Q: What chemical problem does this site pose for a binder? The target is a secreted protein from Actinomycetes, and the binder is a 92-residue minibinder.
Target sequence: MVVTPDTLIRPRPVNHYRMFLTCYGDEFTYGWHHVDLFVHDELGREVNWVHWTVEADGPEAADASVRREEPDLVRTTPWEHHVSEFGMHYWTAEAAWD
Starting binder sequence: SLAEIAAEAEALLRRVIEDDDEEAYEELLEIAEGLSGDEKREIRRELFKAFERLVGGPGGAERFRHNRAEVESSEDPAPRKMLRVLDALAPQ

Folding the sequences together gives this model.
Amino acid sequence: MVVTPDTLIRPRPVNHYRMFLTCYGDEFTYGWHHVDLFVHDELGREVNWVHWTVEADGPEAADASVRREEPDLVRTTPWEHHVSEFGMHYWTAEAAWD
Amino acid sequence: SLAEIAAEAEALLRRVIEDDDEEAYEELLEIAEGLSGDEKREIRRELFKAFERLVGGPGGAERFRHNRAEVESSEDPAPRKMLRVLDALAPQ
């Protein structure tokens, strides 16, 4: 699997923006696996996002995909597990440019 | 209930995307504005996944990648309207 290398994010966010990863455990409902990256400015407003397919659900595959496709992006917090009001399992974490 | 709100919102989203339905768009924005922060977060997650399915999800594609700028620059107004709905659901 290859995500187009001209970026997961274009243009790269400035240093003081915060970035958040989300990955999922409910491929059954959607028939695919993916990871989201959300970018917030210093006021907390979501100013960008990118998402792409990955090979499997869950944090392990998400980490592998990010490392392969955007090696300068590092996850800076543990994955935090959630269950939505609709029973969907998902995980969130913060990320930063290395 | 939150489930009823989600079902209504997804039905409205489908009308926006498939029919460019201006009334559905306006109703969807009204729903978004009336939700609490917690409700916005839950509904946004559901709508974001529904949006991905409608405009680029893997229904027929094994692989995809897209970002906000691509949606924002779409020649089709329906994806841009959906972006505004997703923005209205973003937490403060």

A: The site mixes surfaces that want different partners. The target's Y30, W32, F38, W49, W52, F86, M88 and Y90 offer broad greasy or aromatic faces, which reward close packing. Among them sit acidic D36, E46 and E85, basic R10 and R45, and histidines H34 and H51, which reward matched charge or hydrogen bonds. The target's strands also expose backbone groups that lose water on binding and need new partners. The starting binder, the first template, meets all this mainly with helix 3 (around positions 42 to 53) and strand 1 (63 to 67), helped by helices 1, 4 and 5. Every structure and every effect on binding discussed here is computed: a model's reasonable guess, not a measurement.

Q: Start with R to I at position 63, at the beginning of the binder's strand 1. The arginine only grazes the target's T53. Would R63I tighten or loosen the grip on the target?

A: Loosen it, by prediction. The model gives no dependable pose for the mutant, so there are no new contacts to read. The old contact was too slight to explain the loss. The template stays as it was.

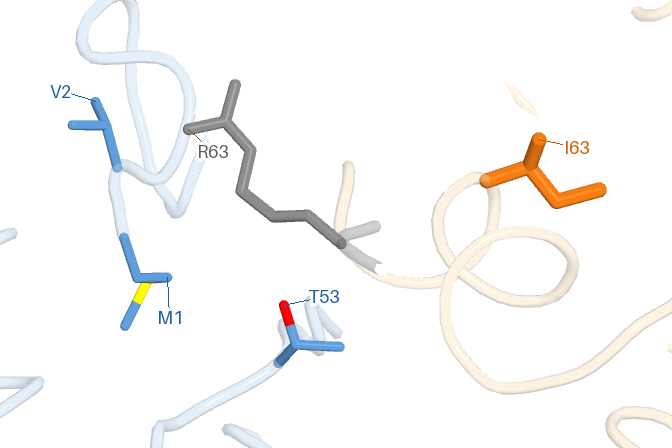
Close-up of R63I laid onto the earlier design's pose, old side chain gray, new one orange, and target residues M1, V2 and T53 blue. These views use one predicted model apiece and draw its polar contacts as dashes; the discussion ignores those that don't recur across predictions.

Q: Next, a double mutant: R to H at position 65 in strand 1, and L to M at position 83 in helix 5. R65 lies against the target's V50 and W52, and L83 against its W49. What's the likely effect of R65H with L83M?

A: Likely a large loss in binding. Again the predicted pose is unreliable. Histidine is shorter than arginine and carries less charge, so it may not replace that long side chain, but the pair can't be separated here. The template is unchanged.

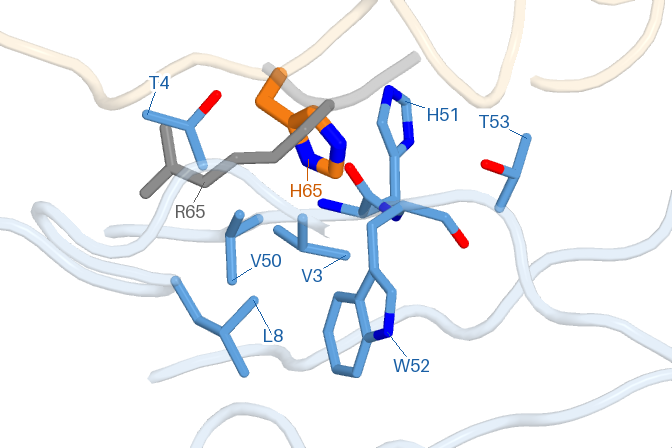
Close-up of R65H laid onto the earlier design's pose, with target residues V3, T4, L8, V50, H51, W52 and T53.

Q: Now R to Y at position 68, where helix 4 begins. R68 packs against the target's N48 and W49, and its backbone pairs with W49's backbone. Evaluate R68Y: better binder, worse binder, or equivalent?

A: A far worse binder, the model suggests, with no pose firm enough to show what tyrosine touches. A plausible reason is that a rigid, uncharged ring can't stand in for a long, flexible, charged chain. The template keeps R68.

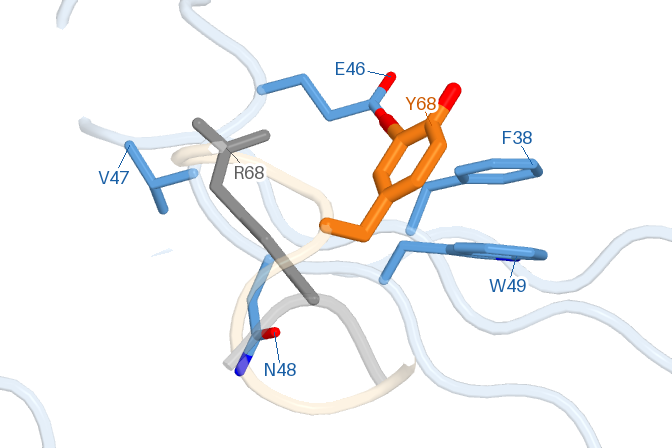
Close-up of R68Y, with target residues F38, E46, V47, N48 and W49.

Q: Take P to R at position 91, in the loop at the binder's C-terminal end. The proline only brushes the target's G44. What would you expect P91R to do to the strength of binding, if anything?

A: Probably nothing. The new arginine is predicted to find no steady partner on the target, so its added charge likely stays in water. The substitution isn't carried forward.

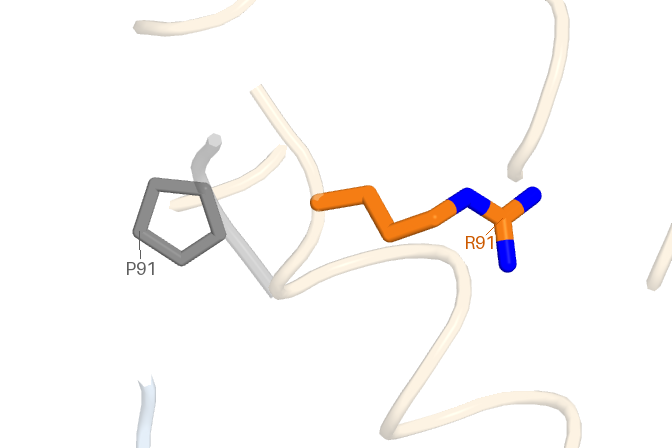
Close-up of P91R, with the old binder laid onto the new pose; no target residue is close enough to be drawn.

Q: Consider F to I at position 64, in strand 1. F64 packs on the target's W32, H51 and T53, and its backbone hydrogen-bonds with T53. How does F64I alter the way the binder recognises the target?

A: Recognition worsens greatly in the prediction, and no trustworthy pose emerges. Isoleucine is greasy too, but it lacks the flat aromatic ring that can lie against W32 and H51, which may be what is missed. F64 remains in the template.

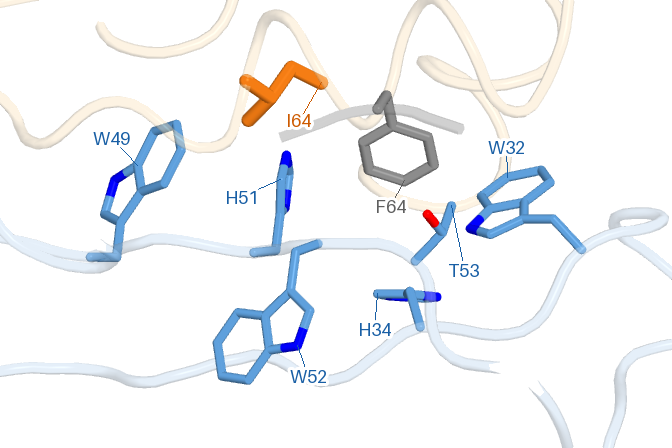
Close-up of F64I laid onto the earlier design's pose, with target residues W32, H34, W49, H51, W52 and T53.

Q: Another double mutant: A to V at position 3 in helix 1, and E to L at position 52 in helix 3. A3 just grazes the target's F86. E52 hydrogen-bonds to H34 and H51 and packs on both, though it sits near acidic D36. Would A3V with E52L tighten or loosen the grip?

A: Loosen it, and by a large margin, according to the model. The pose is too uncertain to list new contacts. Leucine can't make E52's hydrogen bonds to the histidines, which makes it the likelier culprit, but neither substitution was tested alone. Both are dropped.

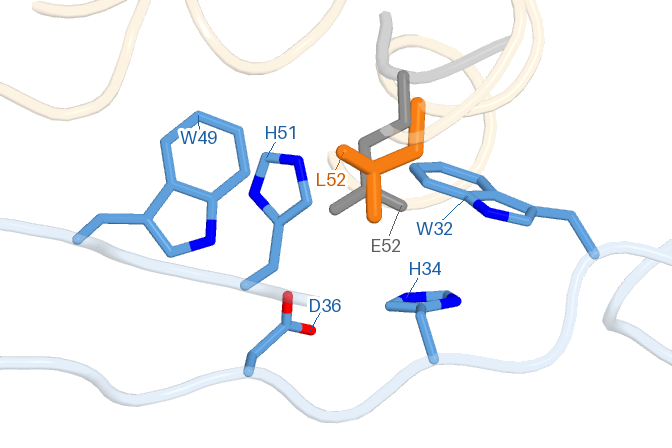
Close-up of E52L, with target residues W32, H34, D36, W49 and H51.

Q: Return to position 65 with R to F, a single substitution. The template's R65 still packs on the target's V50 and W52. What's the likely effect of R65F?

A: Likely a large loss in binding, with no settled pose. Phenylalanine is greasy and aromatic, yet it fails beside a valine and a tryptophan. As with histidine, the long, fully charged arginine chain is gone, which may be the common fault. R65 stays.

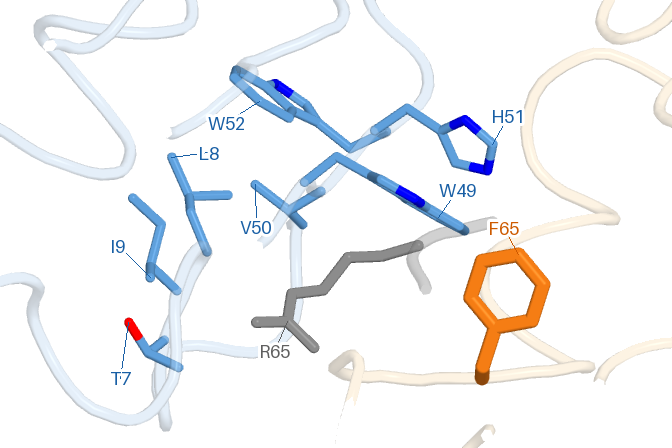
Close-up of R65F laid onto the earlier design's pose, with target residues T7, L8, I9, W49, V50, H51 and W52.

Q: What about E to F at position 46, in helix 3? The binder's E46 packs on the target's F86. Evaluate E46F: better binder, worse binder, or equivalent?

A: Equivalent, as modelled. The new phenylalanine hardly meets F86. Nearby, the binder's E42 gains a hydrogen bond to S84 but stops packing on E85, while E52 adds packing on W32 and K49 gives up Y30 and M88. These small changes may roughly cancel. The template keeps its glutamate.

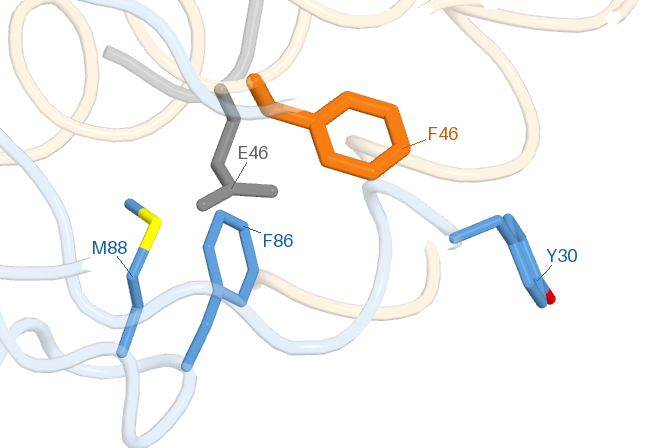
Close-up of E46F, with target residues Y30, F86 and M88.

Q: Move to N to L at position 67, at the end of strand 1. N67 packs on the target's V50. What would you expect N67L to do to binding strength, if anything?

A: Probably weaken it severely. The mutant has no confident predicted placement. Leucine might seem a natural match for V50, but it gives up asparagine's polar side chain, and that loss may matter more. N67 is retained.

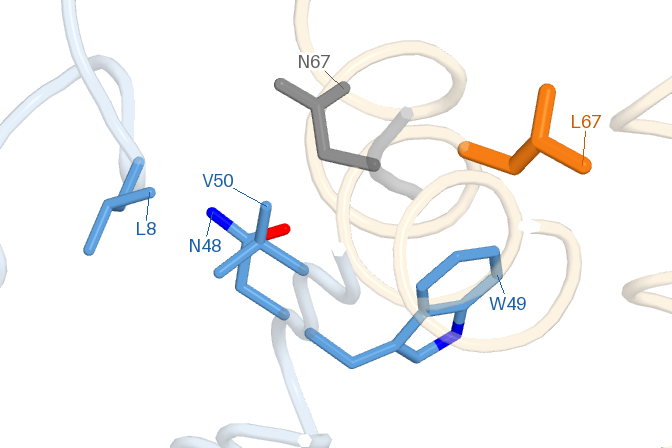
Close-up of N67L laid onto the earlier design's pose, with target residues L8, N48, W49 and V50.

Q: Then R to A at position 44, in helix 3. The binder's R44 forms a salt bridge with the target's E46. How does R44A alter recognition?

A: Recognition worsens greatly, by prediction, and the pose is no longer dependable. Alanine has neither the charge nor the length to answer E46, so losing the salt bridge is a reasonable explanation. The template keeps R44.

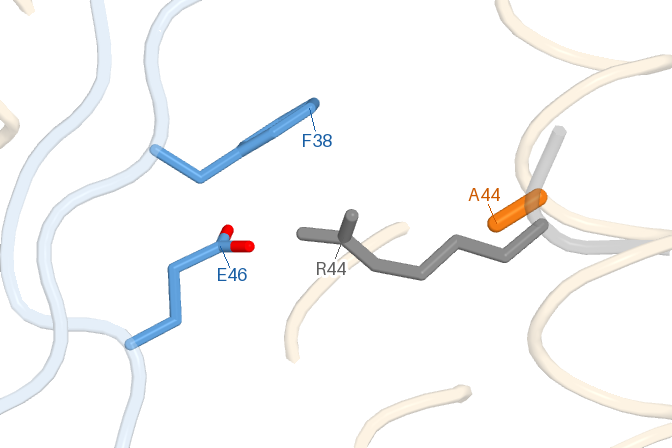
Close-up of R44A laid onto the earlier design's pose, with target residues F38 and E46.

Q: Position 67 again, now N to I, with N67 still packed on the target's V50. Would N67I tighten or loosen the grip on the target?

A: Loosen it a great deal, the model expects, again without a clear pose. Isoleucine has a different shape from leucine but is equally nonpolar, so the missing polarity remains a fair suspect. The template doesn't change.

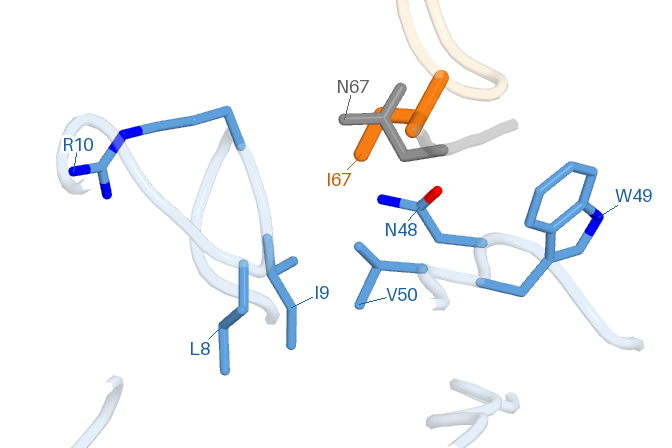
Close-up of N67I laid onto the earlier design's pose, with target residues L8, I9, R10, N48, W49 and V50.

Q: A pair: R to W at position 53, near the end of helix 3, and P to Y at position 58, in the loop after it. R53 packs on the target's Y30 and W32; P58 only skims W32. What's the likely effect of R53W with P58Y?

A: Likely no real change. W53 is predicted to pack on the same Y30 and W32, while Y58 reaches nothing steadily. One aromatic-friendly side chain seems simply to replace another at position 53. Neither substitution is kept.

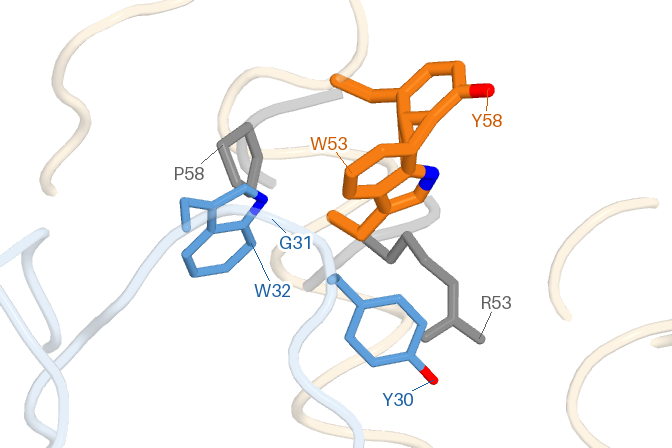
Close-up of R53W and P58Y, with target residues Y30, G31 and W32.

Q: Another pair in helix 3: F to R at position 48 and K to L at position 49. F48 packs on the target's D36, F38, W49 and H51; K49 packs on Y24, Y30, H34 and M88. Evaluate F48R with K49L: better, worse, or equivalent?

A: A better binder, by prediction, and the new template. R48 still packs on F38 and W49 and adds a salt bridge with the target's E46. L49 keeps Y24 and M88. The whole pose shifts: the binder's E52 gains W32 and W49, while F64 loses W32 and its backbone bonds to T53. Opposite charge at E46 probably helps, but the credit can't be divided between the two.

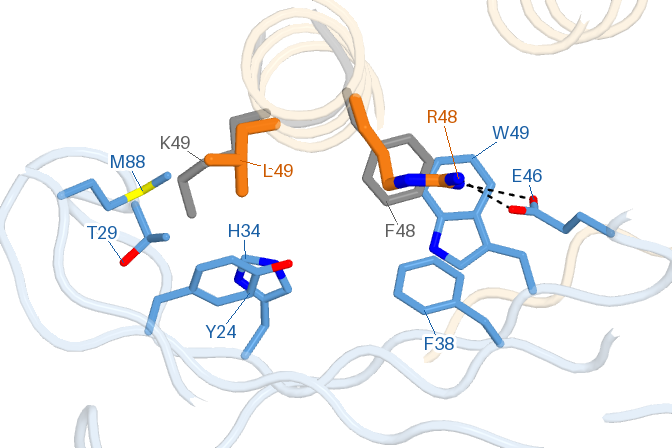
Close-up of K49L and F48R, with target residues Y24, T29, H34, F38, E46, W49 and M88.

Q: On that template, try A to R at position 3, in helix 1. A3 barely reaches the target's F86. What would you expect A3R to do to binding strength, if anything?

A: Probably strengthen it. R3 is now predicted to pack on F86, where alanine was too short to do much. The longer side chain likely explains the gain. A3R joins the template.

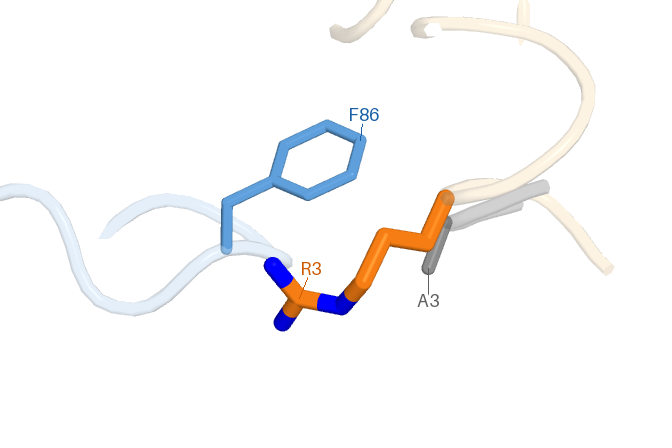
Close-up of A3R, with target residue F86.

Q: Next, E to K at position 62, in the loop just before strand 1. E62 makes only glancing contact with the target's H51, W52 and T53. How does E62K alter recognition?

A: Recognition improves in the model, and the substitution is carried forward. K62's backbone pairs with T53's, and the backbone of the neighbouring A61 hydrogen-bonds to H51. L49 gives up Y24 and E52 its bond to W49. The added backbone bonds may outweigh those losses; no contact by lysine's own side chain accounts for the gain.

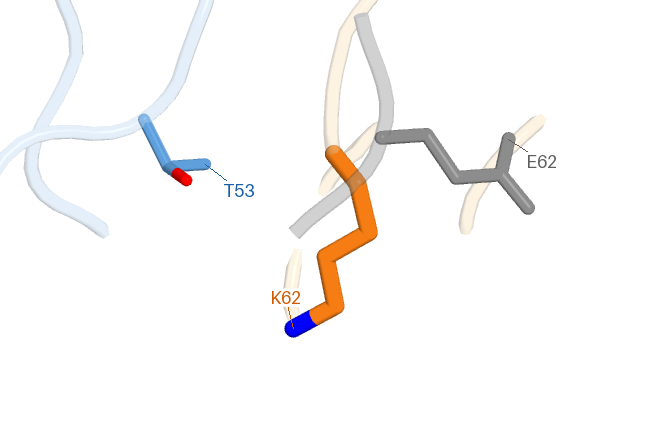
Close-up of E62K, with target residue T53.

Q: Now V to I at position 85, in helix 5. V85 has no steady contact with the target. Would V85I tighten or loosen the grip?

A: Neither, likely. I85 doesn't reach the target either. Elsewhere, R65 loses a hydrogen bond to T7's backbone and its packing on R10, and M82 loses W49, yet predicted binding holds; the contacts don't explain why. The template keeps V85.

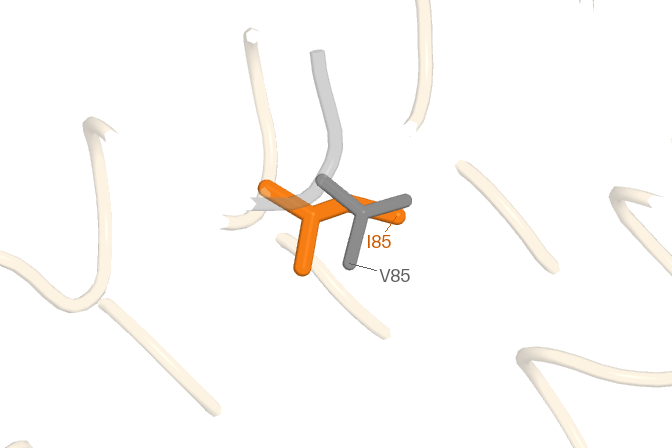
Close-up of V85I; no target residue is close enough to be drawn.

Q: Which design stands best, and how does it compare with the start?

A: The one carrying F48R, K49L, A3R and E62K, predicted to bind far better than the starting binder.
Best binder sequence: SLREIAAEAEALLRRVIEDDDEEAYEELLEIAEGLSGDEKREIRRELRLAFERLVGGPGGAKRFRHNRAEVESSEDPAPRKMLRVLDALAPQ

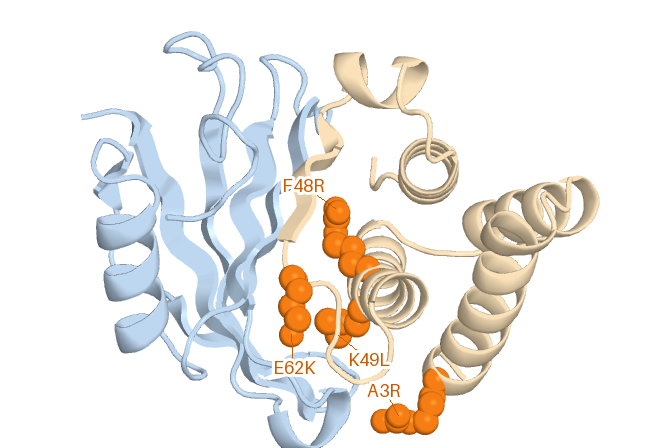
The whole final complex, target pale blue and binder pale orange, with the side chains that differ from the start as orange spheres.

Q: So what does this target want from a binder?

A: The predictions favor arginines that pair with acid or lie along greasy surfaces. R44 should stay to meet the target's E46, and R48 adds to that pairing, though its benefit was only seen together with L49. At position 3, a long arginine suits F86. In strand 1, R65 should remain arginine, since phenylalanine failed alone and histidine failed alongside L83M; in the best design it also bridges to D6. N67 should stay polar, as both leucine and isoleucine fared badly.

F64 favors an aromatic ring over isoleucine, although that was tested before the pose shifted. R68 is better left alone than made tyrosine, and R63 than made isoleucine. E52 probably needs its hydrogen-bonding group near H51, with the doubt that A3V came along with its loss. Position 53 seems to accept arginine or tryptophan against Y30 and W32.

The loop at 61 and 62 should let its backbone bond with H51 and T53; lysine at 62 is favored over glutamate. Positions 85 and 91 offer little through the changes tried. Above all, avoid adding grease merely because the target looks greasy: at 65 and 67, that swap is predicted to cost far more than it gives.